# Substitutions in a minibinder against a Blautia protein kinase

A histidine at the end of a largely hydrophobic helix marked the binding site on the target, a non-specific serine/threonine protein kinase from Blautia. The sequence used may represent a single domain. Every structure and binding effect described here was computed, and none was measured.

Target sequence: MCLIGNVLKERYCIVEQIGHGGGGSLYLAKDMELGICRAVKEIPIAKKKEARLMQHLEYPAIPKIIDYVETGEYCYLIMEYIKGQSLGELLRSGKRFSLREILALGKEIARVLEYLHSRKPPVCYGDLKPDNLMFSETGHLYLIDLGSAMFDHCKFCSNGTPILKLAVHPF

Starting binder sequence: MNEEAVQLIIQVISAIDKYRYKRLKAARNNDDDEEEIERLRKAYKEALEELAKAFVKLAKSDSDDDDDDDDLDDEVEEFFDALAL

The two are predicted to dock like this:
Amino acid sequence: MCLIGNVLKERYCIVEQIGHGGGGSLYLAKDMELGICRAVKEIPIAKKKEARLMQHLEYPAIPKIIDYVETGEYCYLIMEYIKGQSLGELLRSGKRFSLREILALGKEIARVLEYLHSRKPPVCYGDLKPDNLMFSETGHLYLIDLGSAMFDHCKFCSNGTPILKLAVHPF
Amino acid sequence: MNEEAVQLIIQVISAIDKYRYKRLKAARNNDDDEEEIERLRKAYKEALEELAKAFVKLAKSDSDDDDDDDDLDDEVEEFFDALAL
């Protein structure tokens, strides 16, 4: 709320909040130099080392990180804004996927995780869910709001033990 | 069901994410949390088994259209190979 209307680095005008999770808030911003939209992740300044690590990620299915901005209590990752629909939105709309599409999706996500896990230090995605998987208007898959476990410290895997085991769901 | 298979893939990959990360983190900290790592490994293996059952069921409920069916079996096998640790 209090960030809306602010201009970061005399360039990025914050327009609205588009999410909250993964250790911070996500905003839509207008890049006043280029006239296009950006995604902005607000991160506590105490986690700036982790935010700096995210700047080095470069993979086709990961939105490009354009800029990094520090203010007093926060730092901000300025990222490519992905226009499109999430997998969650597509499923809720009744979209059906062929078995081939489901396999291709799973393989593509698995390759992104392999990239993240091979980083030094390793990166955990953490909050993998359909709403964090975006299909661009050209059909390309993006993992958005990644790295949340790095910002949301230490007990993620222990506290967030998966309860969604398919062993409890009949087929 | 189509949505169930999509959710199942997400669950399996989420289990891989947590298992691999915990192993790598434990190695860096020189702290071998063997009980939790084994628990995560079992959860991952169970999720893989449930996904395999779901794919068999999806293949059987296929409309018997045999275009590219030979390639489909190979793609399923490649998928599980890609997920193996």

The binder had 85 residues in three helices. Helix 1 ran from target R96 and F97, along a hydrophobic surface, to that histidine, H117, and the P122–G126 loop. Helices 2 and 3 covered target L99, R100, L103 and K107. Substitutions always refer to the binder. Each candidate was made from and compared with the working design, initially the starting binder.

## 1. D17N + E50A + F79M

D17N + E50A + F79M gave a much poorer predicted binder and was discarded. Binder D17 had hydrogen-bonded to target H117 and the backbone of Y125 and G126, while F79 had covered target L103, G106 and K107. E50 had no consistent partner. The candidate could not be placed reliably, so its contacts were unknown. Losing the carboxylate, the aromatic ring or both plausibly explained the result.

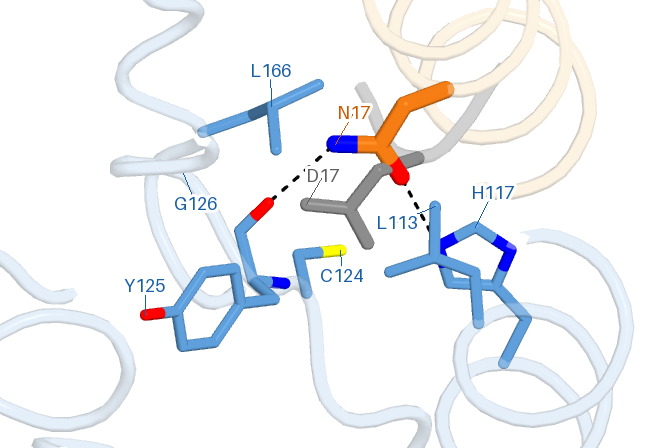
D17N near target H117, Y125 and G126, with the old side chain in gray, the new one in orange and target residues in blue. Throughout, dashed lines are the polar contacts of just the one model drawn; only those that persist from model to model count as bonds in the text.

## 2. I13L

I13L was expected to enhance affinity greatly and became the working design. At this helix 1 position, leucine kept target G106, I109 and L113 but exchanged L128 for A110. Binder I10 also gained target L87 and L133. Leucine branches farther from the backbone than isoleucine and favors helices more, which may have seated helix 1 better against this nonpolar surface.

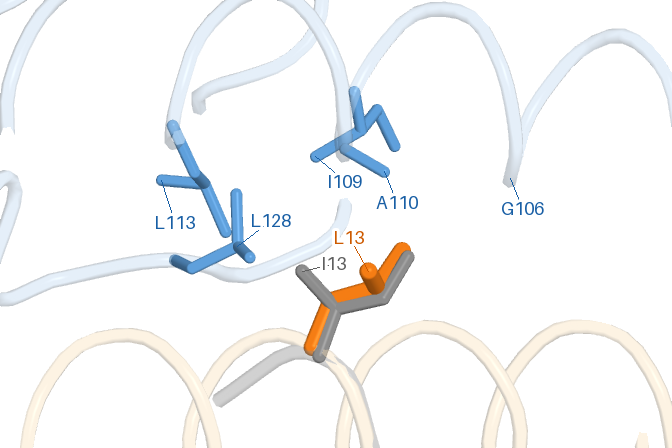
I13L with target G106, I109, A110, L113 and L128.

## 3. R28I + A43L + L72I

R28I + A43L + L72I left predicted affinity essentially unchanged and was not kept. Position 28, in helix 1, moved from target P121 to P122, and position 43 had no regular partner before or after. In helix 3, I72 met target L99 and R100 just as leucine had, suggesting that either shape fitted there.

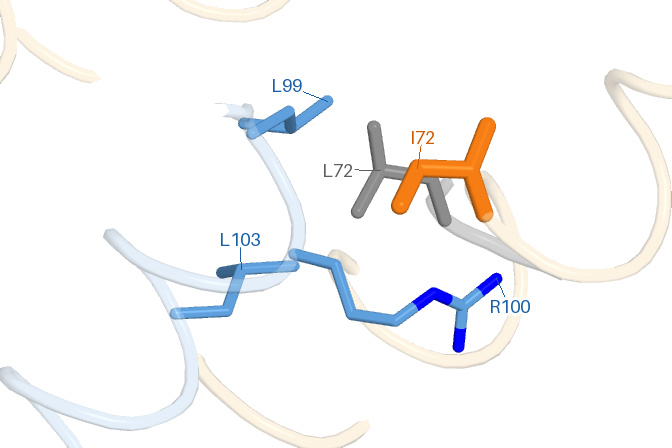
L72I beside target L99, R100 and L103.

## 4. E36P + E50D + A54L

The predicted effect of E36P + E50D + A54L was negative, and the candidate was dropped. None of these helix 2 positions had engaged the target consistently, and afterward D50 only grazed target V168. The contacts did not explain the loss. Proline lacks a backbone amide hydrogen and might have disturbed the helix, but it was not tested alone.

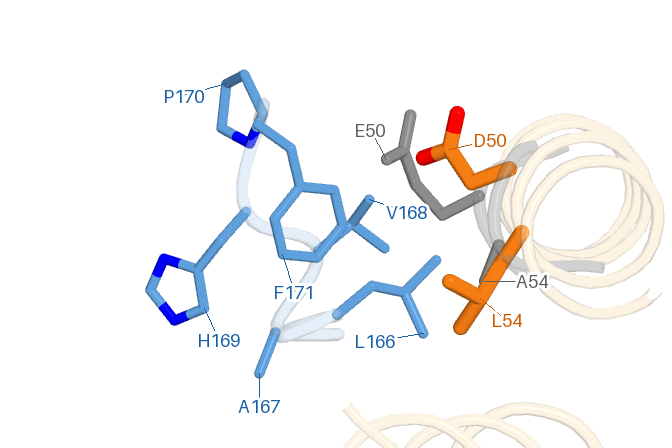
E50D and A54L with target residues L166 to F171.

## 5. I16N + D17S + K18Q

I16N + D17S + K18Q was expected to reduce affinity sharply and was rejected. In helix 1, S17 lost the aspartate's hydrogen bonds and only brushed target L113 and H117, while N16 lost a faint contact with H117. Q18 left target F156 for H117 and C124 and bonded to the Y125 backbone. The binder shifted, and its I10 gained target P130 but lost L87 and L133, while its L13 lost A110. Serine was probably too short to replace D17 as an anchor, although the other substitutions may have contributed.

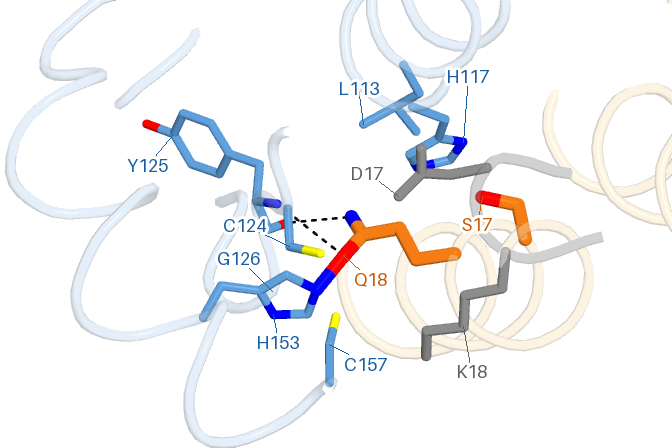
D17S and K18Q near target H117, C124 and Y125, with the old binder laid onto the new pose.

## 6. L40F + E46D + E50D

The predicted effect of L40F + E46D + E50D was neutral, so the working design stood. These helix 2 positions had no persistent partners beforehand, and only F40 gained a marginal one, target C157. E50D was thus tolerated here, making it a less likely cause of the loss in candidate 4.

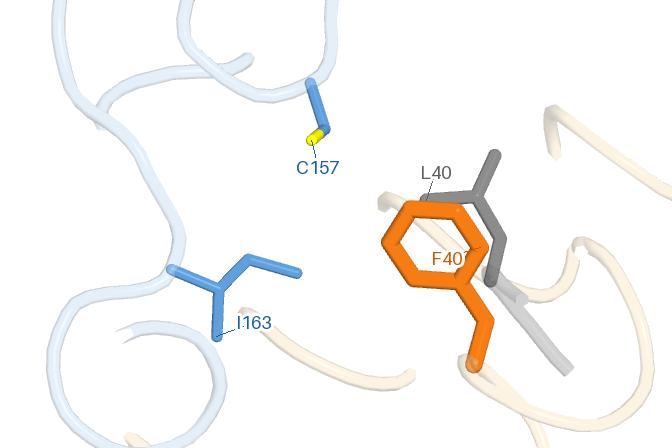
L40F near target C157 and I163.

## 7. R39Y + K57R + L58M

R39Y + K57R + L58M was neither a better nor a poorer predicted binder and was set aside. In helix 2, L58 had only skimmed target L99, whereas the longer methionine rested against L99 and I102 in a shifted pose. Positions 39 and 57 stayed uninvolved. The added hydrophobic contact brought no evident benefit.

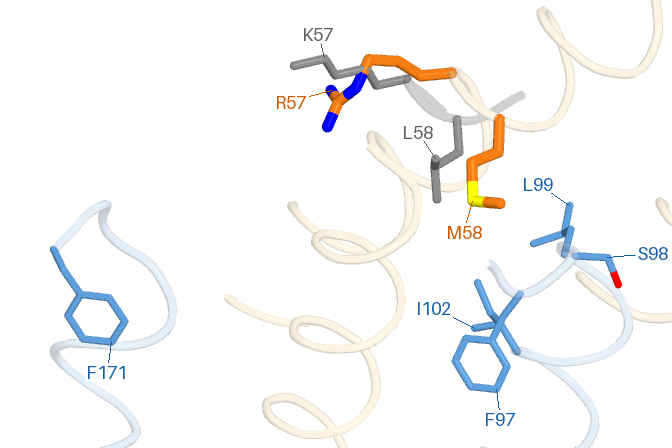
L58M and K57R with target F97, S98, L99 and I102.

## 8. Q7M

Q7M was expected to leave affinity about the same and was not adopted. Glutamine in helix 1 had lightly touched target L91 and P130, and methionine settled against P130. However, binder I10 lost target L87 and K129, and D17 lost a backbone hydrogen bond with H117. The gain and losses may have canceled.

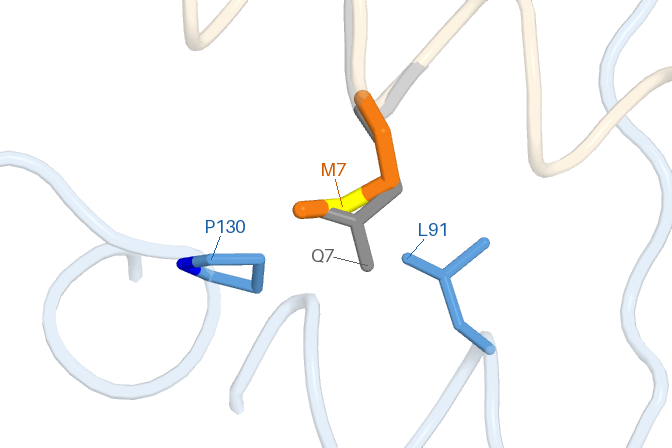
Q7M beside target L91 and P130.

## 9. N2D + I9L + Q11R

N2D + I9L + Q11R produced a better predicted binder, which became the working design. At the start of helix 1, D2 kept the hydrogen bond to the target F97 backbone and added a salt bridge with R96, which neutral asparagine could not form. L9 extended its contact from target I102 to L105 and G106. R11 lost glutamine's faint contact with target L166.

As the pose shifted, binder Y21 gained target M150 and a hydrogen bond to the D152 backbone, and binder I10 gained P130, while L13 lost G106. Charge pairing and broader nonpolar contact were both plausible causes, and neither was isolated.

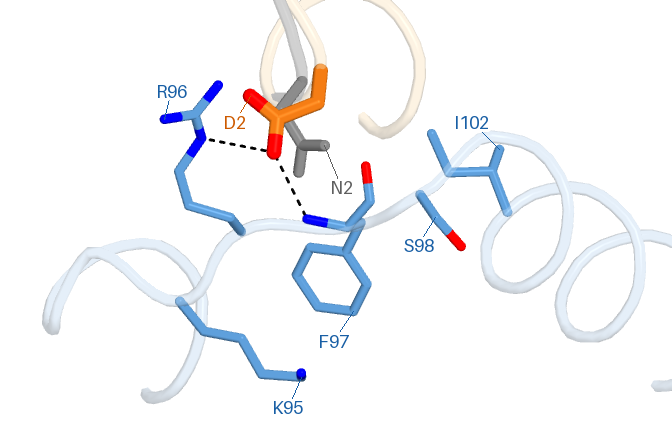
N2D with target R96, F97 and their neighbors.

## 10. Y21W + R28P + N29D

Y21W + R28P + N29D had no appreciable predicted effect and was not retained. W21 still covered target P122–C124 and M150, but its hydrogen bond was to the P122 backbone instead of that of D152. Binder R28 lost its salt bridge to target D152 and its contact with P122, and N29 and K25 also lost D152. Elsewhere, binder D17 gained contact with target H117, and D62 bonded to the L99 backbone. Either these gains compensated or the D152 contacts mattered little.

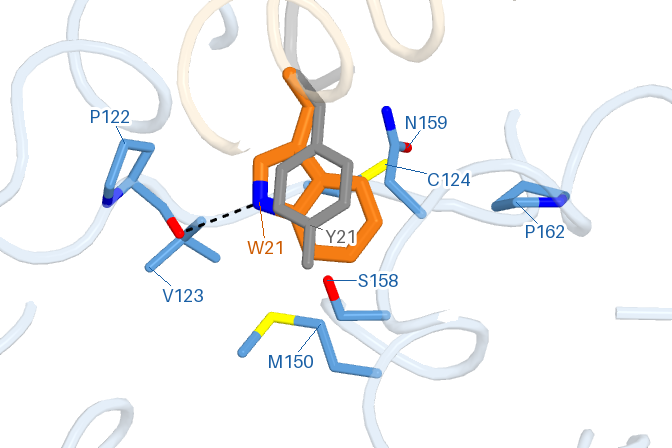
Y21W against target P122, V123, C124 and M150, with the old binder laid onto the new pose.

## 11. Y21F

Y21F alone gave a comparable predicted binder, leaving the working design in place. Without the hydroxyl, the ring lost its hydrogen bond to target D152 but kept its other contacts and added F151. Binder D62 again bonded to the target L99 backbone. The hydroxyl appeared dispensable on this largely nonpolar patch.

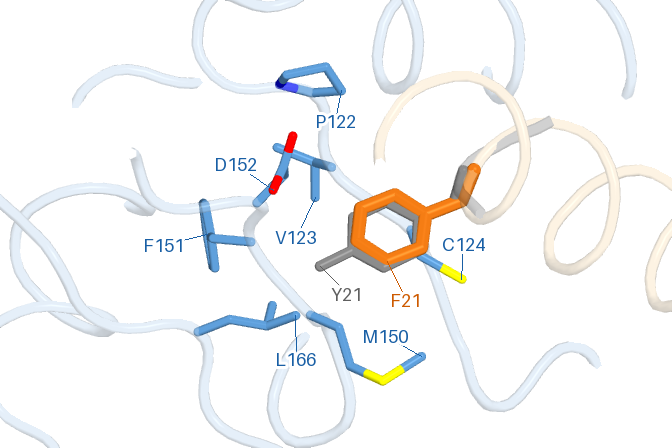
Y21F with target P122–C124, M150, F151 and D152.

## 12. Y21F + D62E + A82M

The predicted effect of Y21F + D62E + A82M was positive, and all three were carried forward. F21 gained target F151 and left D152, which binder R28 now lay against. In helix 2, D62 had scarcely reached target L99, whereas the longer glutamate contacted S98 and L99 and hydrogen-bonded to the L99 backbone. In helix 3, A82 had no regular partner, but methionine reached target K107 and A110. Since Y21F alone was neutral, the gain probably involved one or both of the longer side chains.

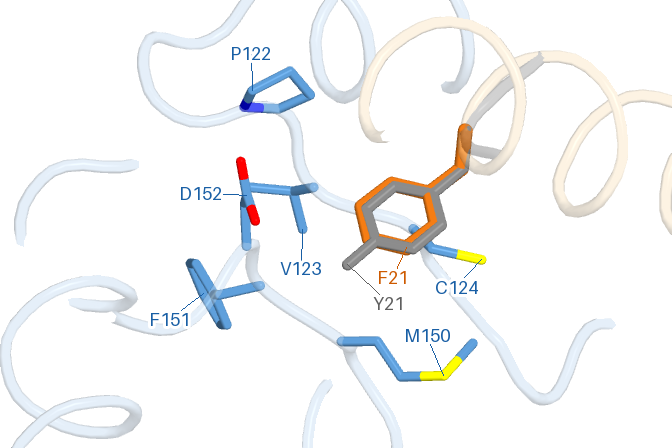
Y21F among target P122, V123, C124, M150 and F151.

## 13. L9V + F21L + E75T

L9V + F21L + E75T was expected to bind about as well as the working design and did not replace it. The smaller V9 only grazed target I102 and G106, and L21 kept just C124 and M150. In helix 3, T75 exchanged a salt bridge with target R100 for hydrogen bonding to K107, while binder D71 paired with R100 and E78 with K107. These polar gains may have offset the thinner helix 1 interface, which also lost some contact with target H117 and D152.

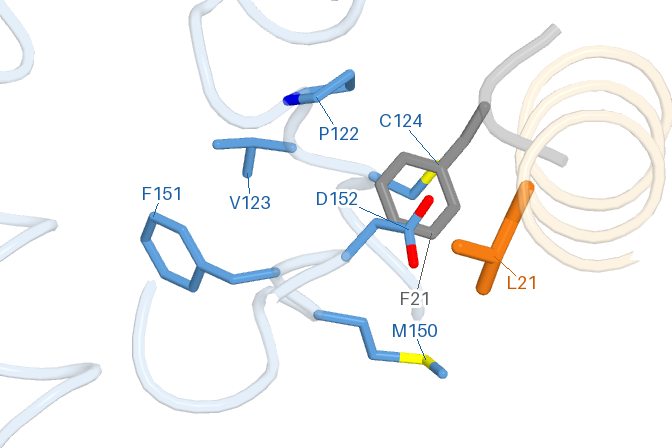
F21L near target P122, C124, M150 and F151.

## 14. V6M + Q7L + K18M

Predicted affinity held level with V6M + Q7L + K18M, which was not kept. M6 exchanged target L91 for L105 while keeping L87, F97 and I102, and binder L9 lost L105. Position 7 remained marginal. K18 had skimmed target C124 and G126, whereas M18 lay against C124 and M150. The extra hydrophobicity in helix 1 seemed largely to redistribute contacts.

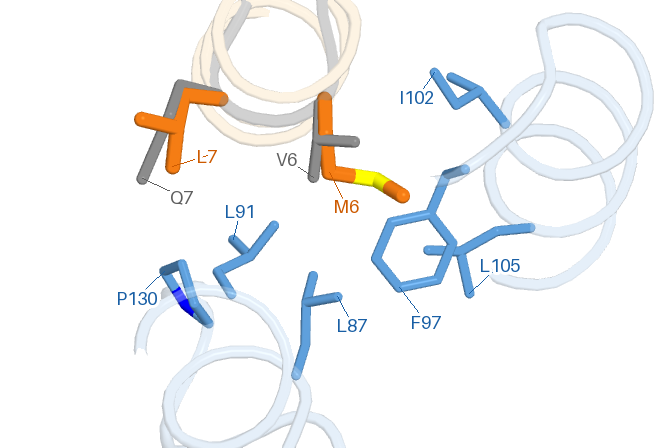
V6M and Q7L with target L87, L91, F97, I102, L105 and P130.

## 15. R28Q

R28Q was expected to make little difference to affinity and was not adopted. Arginine had contacted target P122 and formed a salt bridge with D152, whereas glutamine only brushed P122. As in candidate 10, this salt bridge appeared expendable, perhaps because it lay at the edge of the interface, where water competes for charges.

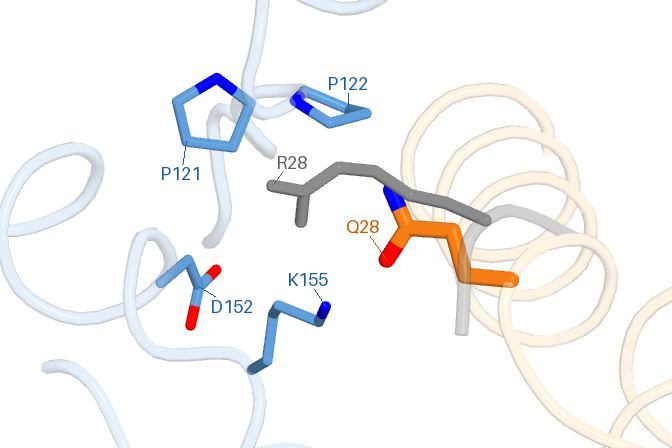
R28Q near target P122 and D152.

## Final design and preferences of the site

Candidate 12 was the best overall. It carried N2D + I9L + Q11R + I13L + Y21F + D62E + A82M and was a much better predicted binder than the start, with a confidently modelled interface.

Final binder sequence: MDEEAVQLLIRVLSAIDKYRFKRLKAARNNDDDEEEIERLRKAYKEALEELAKAFVKLAKSESDDDDDDDDLDDEVEEFFDMLAL

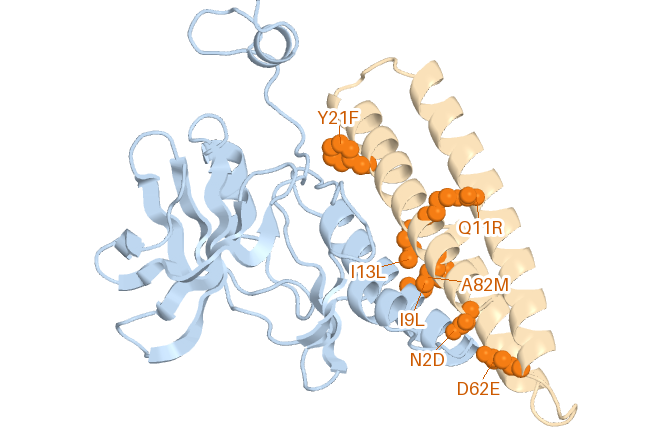
The final complex, with the target in pale blue, the binder in pale orange and side chains that differ from the start as orange spheres.

The predictions favored a hydrophobic face on helix 1, formed by binder V6, L9, I10 and L13, with leucine over isoleucine at 13 as the clearest single gain. They favored aspartate at 17, facing target H117 and the Y125–G126 backbone. Position 21 accepted several aromatic residues, and leucine in one combination. Binder F55, L58, L72, V76 and F79 covered the patch around target L99 and L103. Aspartate at 2 opposite target R96, glutamate at 62 by the L99 backbone and methionine at 82 beside A110 were favored as parts of combinations.

The main change to avoid was replacing D17, since both candidates that did so were much poorer predicted binders, although each carried other substitutions. Losing F79 and placing proline at 36 also warranted caution. Extra hydrophobicity at 6, 7 or 18 and a salt bridge to target D152 offered no evident predicted advantage.